# A helical minibinder against the flagellar chaperone FliS

The starting design is a 74-residue minibinder that lays two helices against a mostly helical surface of its target, the flagellar secretion chaperone FliS from Vibrionales. All structures and binding outcomes here are computed predictions, with nothing measured in an assay.

Target sequence: MLLGKQQQANYANVQVAANASVSSSFELICMLHERLIQELESVKYAIEHKDLELKSKASQKSIDILVGLDASLDLSTGEALIQNIHALYEHGIATVFEASKEMNTELIDKLIEVMTDLKEGWEGAMEWLDEAQS

Starting design: QEDLKKQLAEAEKMRKEAKAKAEKSAAELKAVRAAGPSPANKAEEEKTIKSLMKNAFIYFLYEKRIKVLTALIN

This is the structural model for those sequences.
């Protein structure tokens, strides 16, 4: 039985289309990092206020975003820095789980710092792409 | 202290290489777009955009690493 067209469009094809969609894929990566940081802030807030329902929801959203970012990496080049970013996303997934389980906001703060650095790197690259396309 | 200076020199080398590759890809992108639409040009444009984004990202990450290493040495 084939998957539905809507599910295929939502998961399989969001990242693959005309050349405009390649630029849109990188914009999505930037938006995902911004959203990830927002969700990590929510995890921290939930831990501080012992709001277990918010903690669970924000933690799951954070993990889902990290899984998506990790899946977007092209590891076939063997580039050491790209492999290090892969390791950072994998470590980030484990860190969200551990911080949520242990109620540890210091782990969340450190992860926010790392993800902010990555976000700024993607934003700088997007500026370069925008200049090259104009 | 010597180890930090070695790491700094390597990071500066990596930044220079990434910048050069990104600049090359940016020039190629402009050339591919000027050549006009075709299936081959669209495929080459996509490849060039991915190369530019990868190398620009690497460049900016090494820029941050150099800033940190410089602060630790000074």

The binder's second helix makes most of the contacts. Its Met53 and Phe57 sit in a hydrophobic patch around target Trp122, and its Lys64 pairs with target Asp117 and Glu120. Both binder helices meet target Trp128.

Each mutant is compared with the parent sequence, the best design up to that point. Only mutants predicted to be beneficial pass their mutations on.

## The two ends of the interface

What does Lys50→Thr do, given that binder Lys50 rests against target Val22?

The mutation is predicted to be beneficial, and Thr50 enters the parent sequence. The threonine only grazes target Val22 and Phe26, while binder Lys64 loses its packing against target Glu120 but keeps the salt bridge. These contacts do not explain the gain.

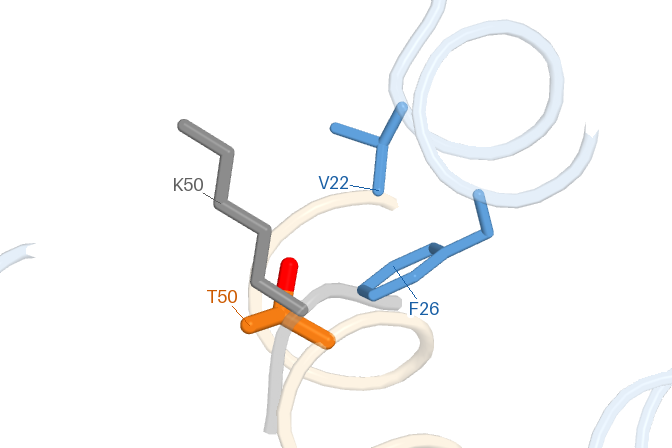
Binder Lys50→Thr beside target Val22 and Phe26, with the old side chain in gray, the new one in orange and target residues in blue. In every panel, a dashed line is a polar contact in that particular model; the discussion ignores those that don't recur across predictions.

Binder Lys64 forms salt bridges with target Asp117 and Glu120. What follows from Lys64→Glu?

Reversing the charge is predicted to be strongly deleterious, and the binder can no longer be placed reliably on the target. The likely cause is that a carboxylate repels the acidic residues that lysine attracts.

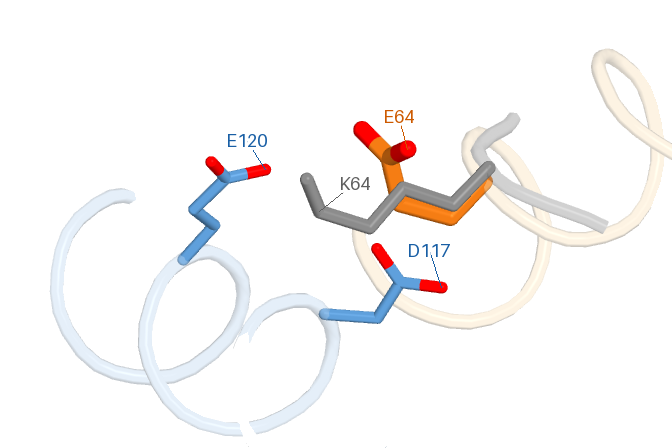
Binder Lys64→Glu with target Asp117 and Glu120.

## The hydrophobic center and its borders

How does a mutant with Glu46→Phe and Phe57→Thr fare? Binder Glu46 touches target Val22, and binder Phe57 lies among target Leu81, Ile85, Leu118, Gly121 and Trp122.

The pair is predicted to be strongly deleterious, with no dependable bound arrangement. A small, polar threonine probably leaves the hydrophobic patch underfilled, though Phe46 may share the blame.

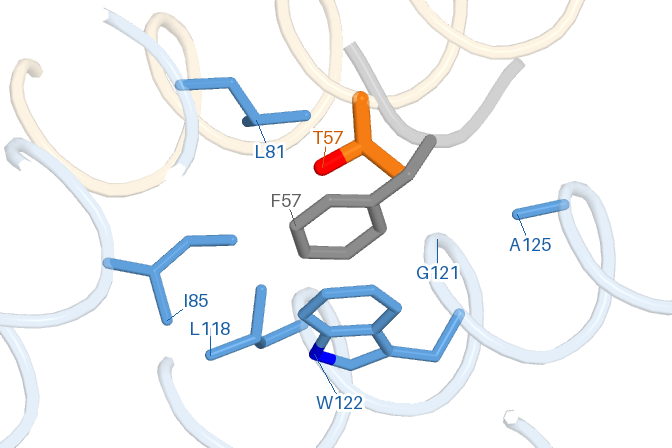
Binder Phe57→Thr among target Leu81, Ile85, Leu118, Gly121 and Trp122.

Binder Tyr59 leans on target Trp128. What happens when Tyr59→Phe removes its hydroxyl?

This is predicted to be neutral, so the parent sequence keeps tyrosine. Phe59 still meets target Trp128, and binder Ile49 picks up target Phe26. The ring appears to supply the contact, with little help from the hydroxyl.

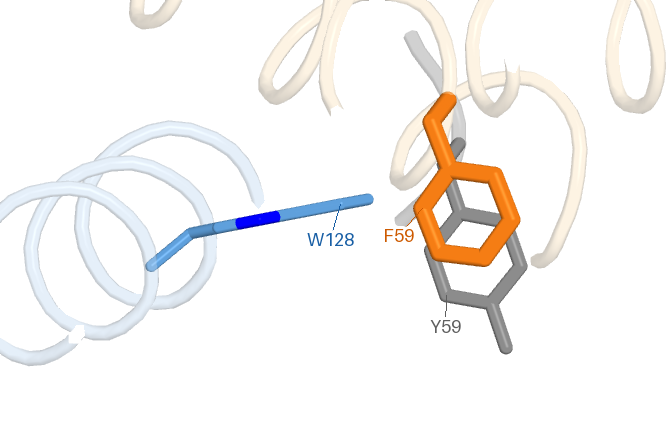
Binder Tyr59→Phe next to target Trp128.

What about Leu52→Tyr, where the binder's leucine lies against target Trp128 and Leu129?

The prediction is strongly deleterious. Tyrosine keeps both contacts and even hydrogen-bonds to the backbone of those residues, but the first helix changes partners. Binder Leu29 and Lys30 lose target Ala132, and binder Arg33 loses target Gln133; meanwhile binder Lys19 reaches target Trp128, and binder Ala26 and Leu29 reach target Gln133. The larger ring may shift that helix at a cost the new hydrogen bonds cannot repay.

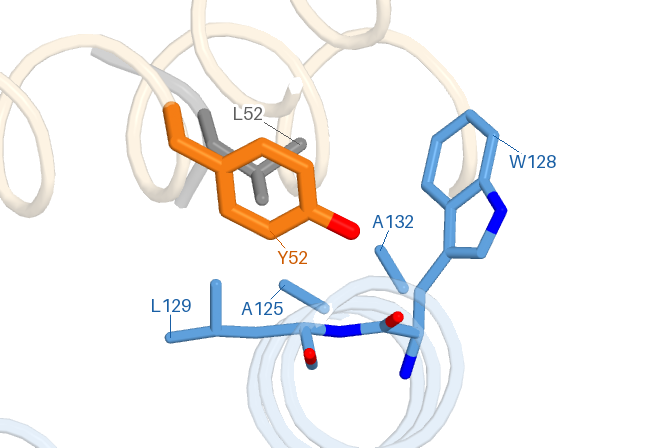
Binder Leu52→Tyr with target Ala125, Trp128, Leu129 and Ala132.

Binder Ser51 has no lasting target contact, whereas binder Phe57 occupies the patch around target Trp122. What comes of Ser51→Glu with Phe57→Gly?

Together they are predicted to be strongly deleterious, leaving the binder's position uncertain. Glycine removes the entire side chain and tends to destabilize helices, which makes it the likelier cause, although the two mutations are not separated.

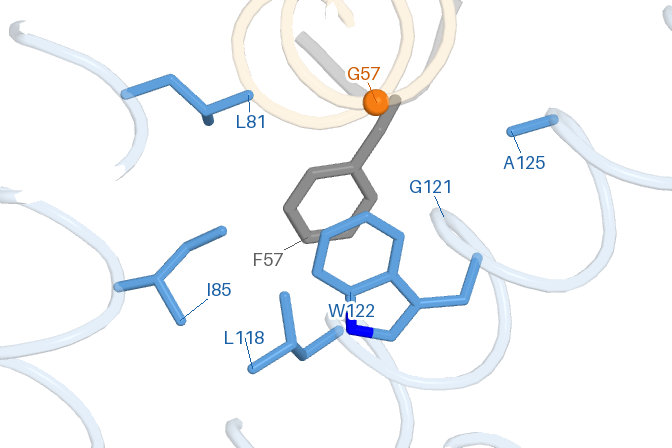
Binder Phe57→Gly among target Leu81, Ile85, Leu118, Gly121 and Trp122.

What if Arg33→Met accompanies Phe57→Leu? Binder Arg33 touches target Gln133, away from the hydrophobic patch that holds binder Phe57.

This mutant is predicted to be neutral and is not carried forward. Met33 keeps the contact with target Gln133, while binder Leu29 loses target Ala132. Leu57 holds target Gly121 and Trp122 but not Leu81, Ile85 or Leu118. A sizable hydrophobic side chain may therefore suffice at position 57, unless Met33 is offsetting a loss.

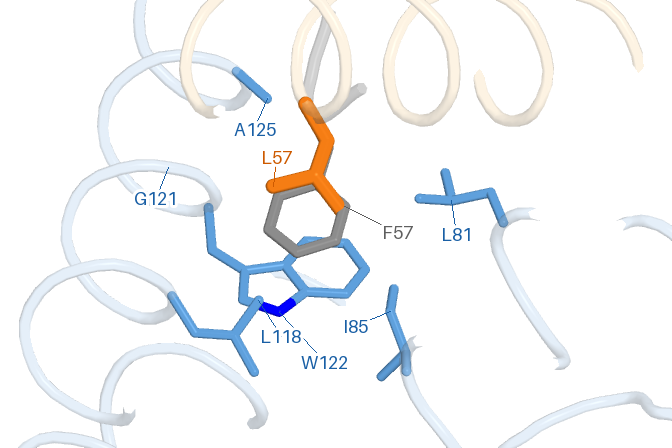
Binder Phe57→Leu among target Leu81, Ile85, Leu118, Gly121 and Trp122.

Lys64→Arg keeps the positive charge of the binder residue that bridges to target Asp117 and Glu120. How does it compare?

Arginine is predicted to be deleterious. It keeps the salt bridge to target Asp117 but loses the one to Glu120, while binder Lys54 gains contact with target Glu79. Charge alone seems insufficient: lysine's shape may let it serve both acids more easily.

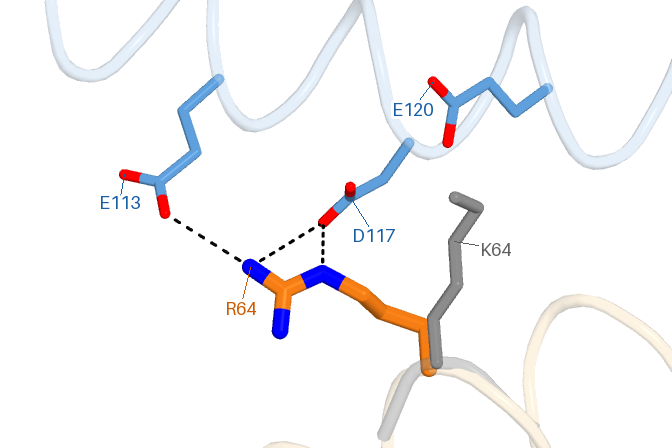
Binder Lys64→Arg with target Glu113, Asp117 and Glu120.

## Around target Trp128

Binder Ala26 skims target Trp128 and Ala132, and binder Ala56 sits against target Ala125 and Trp128. What is the effect of Ala26→Tyr with Ala56→Met?

The combination is predicted to be strongly deleterious, and no well-defined complex emerges. Alanine lets helices approach closely, so methionine at position 56 plausibly forces them apart. Tyr26 could also crowd the interface.

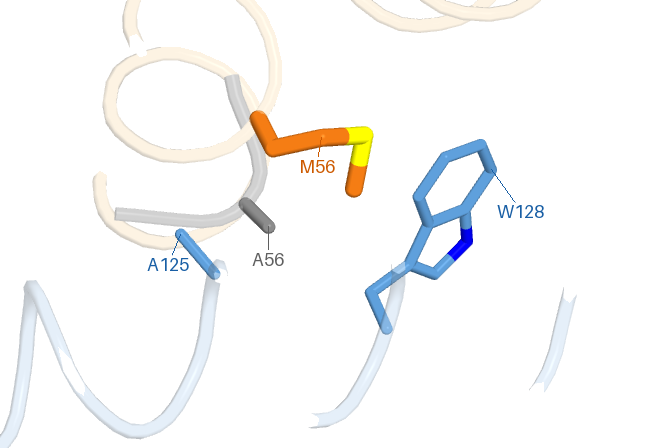
Binder Ala56→Met beside target Ala125 and Trp128.

Binder Glu23 makes only glancing contact with target Trp128. What does Glu23→Met change?

Methionine is predicted to be beneficial and joins Thr50 in the parent sequence. It settles against target Trp128, whose broad ring probably suits a flexible, nonpolar chain better than a carboxylate. Elsewhere, binder Ile49, Leu61 and Tyr62 gain contact with target Phe26, Ile85 and Leu81, respectively, while binder Leu52 loses target Trp128.

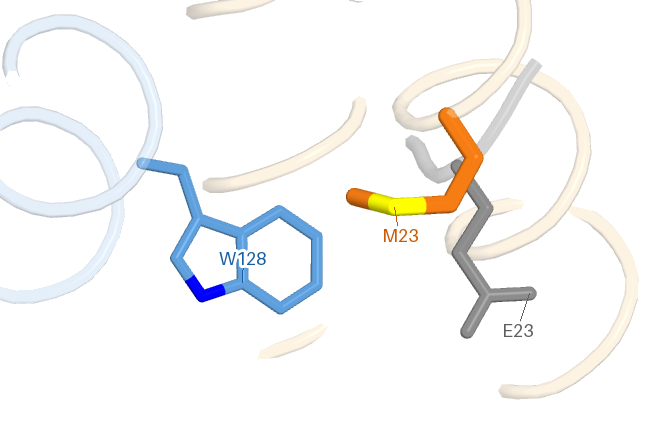
Binder Glu23→Met next to target Trp128.

How does Tyr59→Trp turn out, with the binder's tyrosine also resting on target Trp128?

It is predicted to be strongly deleterious, yielding no trustworthy placement of the binder. Since phenylalanine is tolerated here in an earlier parent sequence, the site seems to accept a single ring but not the bulkier indole.

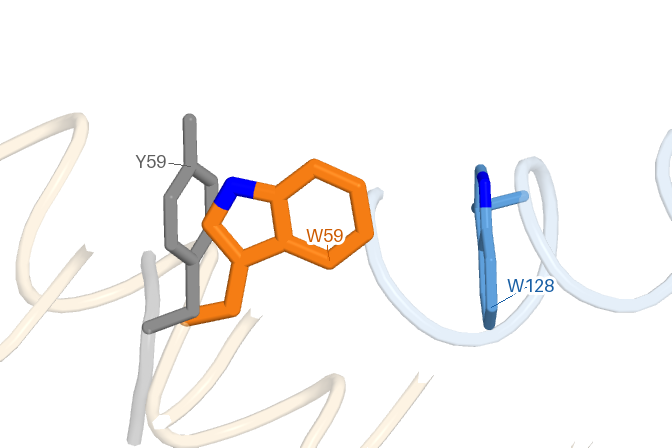
Binder Tyr59→Trp next to target Trp128.

## Along the binder's second helix

Binder Leu61 now contacts target Leu81, Ile85 and Leu118. What results from Leu61→Asn?

A deleterious effect is predicted. Asparagine retains only target Leu81, suggesting that a polar amide covers this hydrophobic surface less well than leucine.

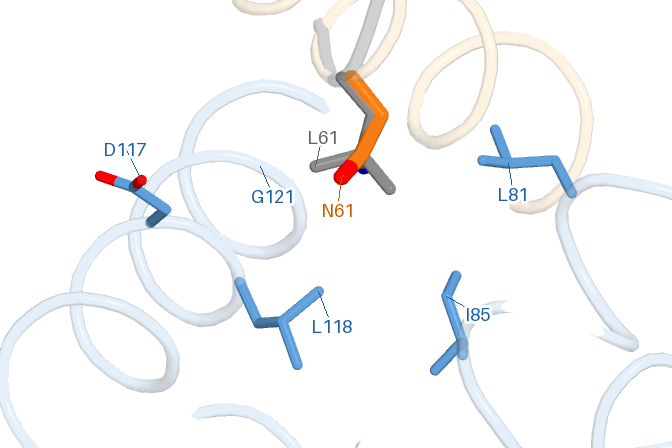
Binder Leu61→Asn with target Leu81, Ile85, Asp117, Leu118 and Gly121.

What do Leu52→Val and Ile58→Arg do together, when binder Leu52 touches target Leu129 and binder Ile58 touches target Leu81?

They are predicted to be strongly deleterious, and the bound arrangement becomes unclear. Valine is shorter and less suited to helices than leucine, while arginine brings charge to a hydrophobic contact, so either could be responsible. Taken with the tyrosine mutant, this hints that position 52 needs a close fit.

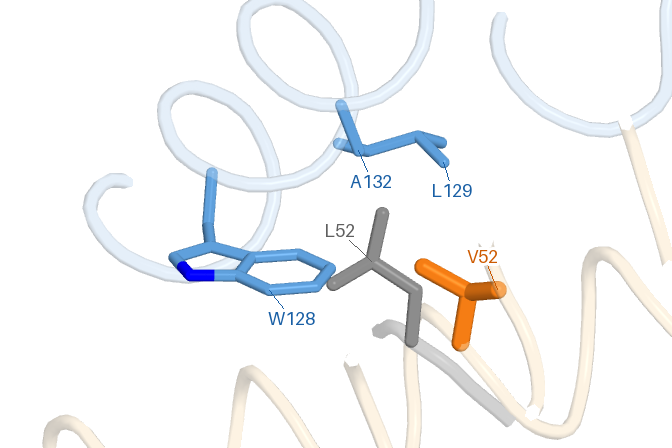
Binder Leu52→Val with target Trp128, Leu129 and Ala132.

Binder Lys54 forms a salt bridge with Glu79 in a target loop. Where does Lys54→Arg lead?

The swap is predicted to be neutral, and lysine stays. Arginine gives up the salt bridge and only brushes target Thr77, while binder Ile58 gains contact with target Glu79. That bridge probably contributes little.

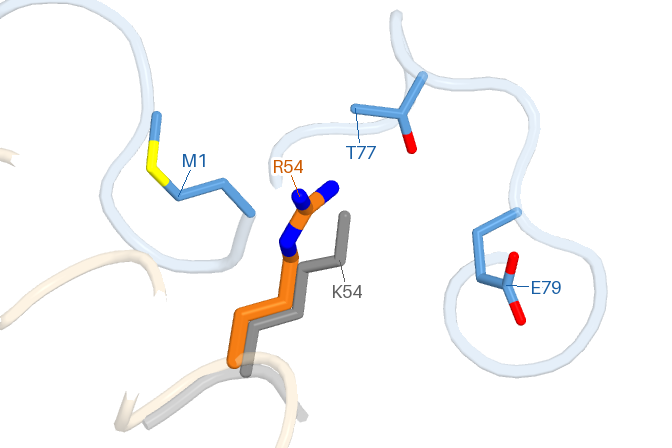
Binder Lys54→Arg with target Met1, Thr77 and Glu79.

What about Glu45→His with Phe57→Ser? Binder Glu45 just reaches target Gln133, and binder Phe57 now contacts target Ile85, Gly121 and Trp122.

This mutant is predicted to be strongly deleterious, with no convincing fit to the target. Serine thus follows threonine and glycine. Each comes with a second mutation, but the repeated pattern points to a need for hydrophobic bulk at position 57.

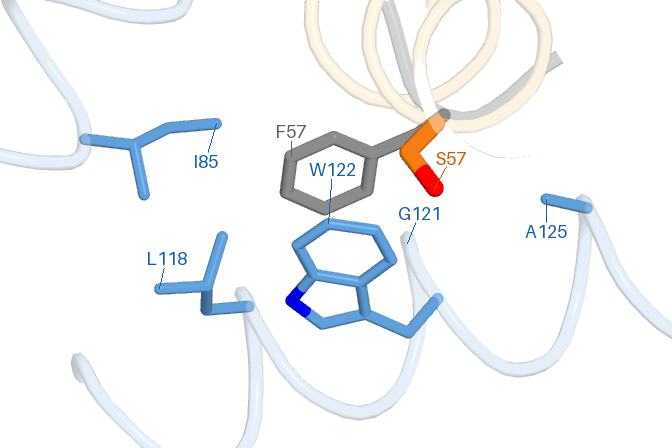
Binder Phe57→Ser among target Ile85, Leu118, Gly121, Trp122 and Ala125.

## The polar rim

Binder Ala26 lightly touches target Ala132, and binder Val68 has no consistent target partner. How do Ala26→Glu and Val68→Lys fare?

The pair is predicted to be beneficial, and both enter the parent sequence. Glu26 hydrogen-bonds to target Trp128 and lies against Ala132, while Lys68 forms a salt bridge with target Asp117. Either new polar interaction could account for the gain. Binder Leu52 and Phe57 also regain target Trp128 and Leu118, respectively, while the contacts that binder Ile49, Leu61 and Tyr62 acquired alongside Met23 disappear.

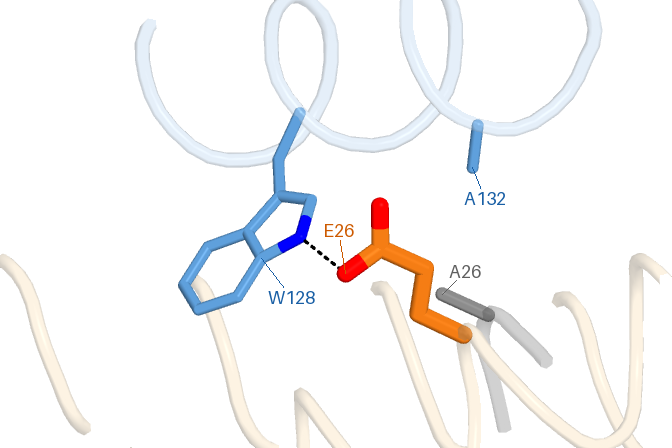
Binder Ala26→Glu beside target Trp128 and Ala132.

Binder Arg33 lies against target Gln133. What does Arg33→Lys do?

The prediction is neutral, so arginine remains. Lysine makes the same contact, as methionine does in an earlier mutant, suggesting that several long side chains can serve here.

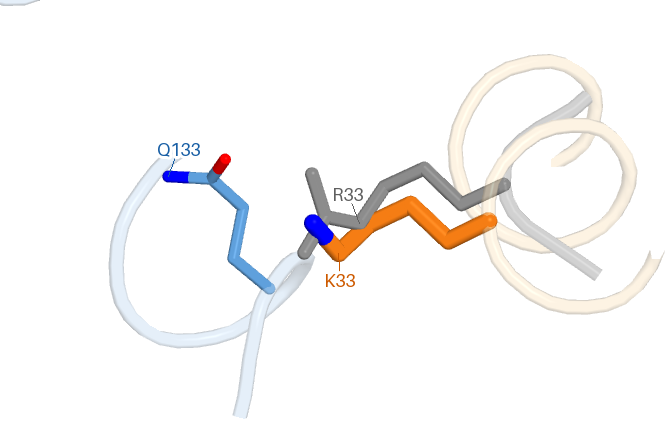
Binder Arg33→Lys next to target Gln133.

## The whole interface

The best design carries Glu23→Met, Ala26→Glu, Lys50→Thr and Val68→Lys. Together these are predicted to be strongly beneficial relative to the start, and the interface is modelled with confidence.

Best design: QEDLKKQLAEAEKMRKEAKAKAMKSEAELKAVRAAGPSPANKAEEEKTITSLMKNAFIYFLYEKRIKKLTALIN

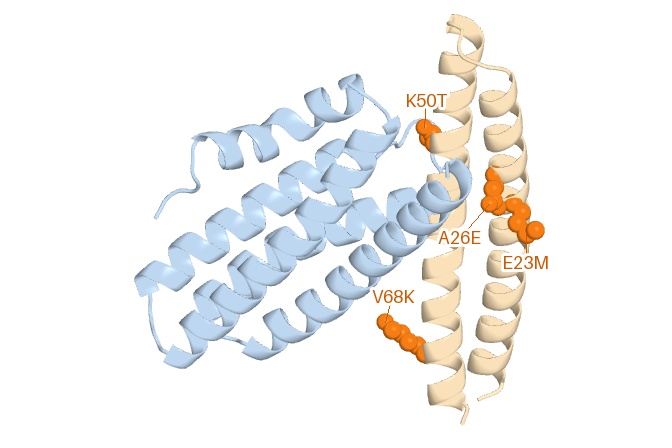
The whole final complex, with the target in pale blue, the binder in pale orange and the side chains that differ from the start as orange spheres.

The predictions favor a hydrophobic center, with phenylalanine or perhaps leucine at binder position 57 against target Gly121 and Trp122, and leucine at binder position 61 nearby. Binder Met53 and Phe60 also line this surface, though no mutant tests them. Around target Trp128, the favored binder has methionine at 23, leucine at 52 and a single aromatic ring at 59, and probably needs a small residue at 56.

At the edges, the predictions favor lysine at binder position 64, facing target Asp117 and Glu120, threonine over lysine at binder position 50, and binder Glu26 and Lys68 as a pair. Binder positions 33 and 54 appear more forgiving.

They disfavor a binder with glutamate or, less severely, arginine at 64, tyrosine at 52, tryptophan at 59 or asparagine at 61. On the evidence of paired mutations, small or polar residues at 57 are also best avoided.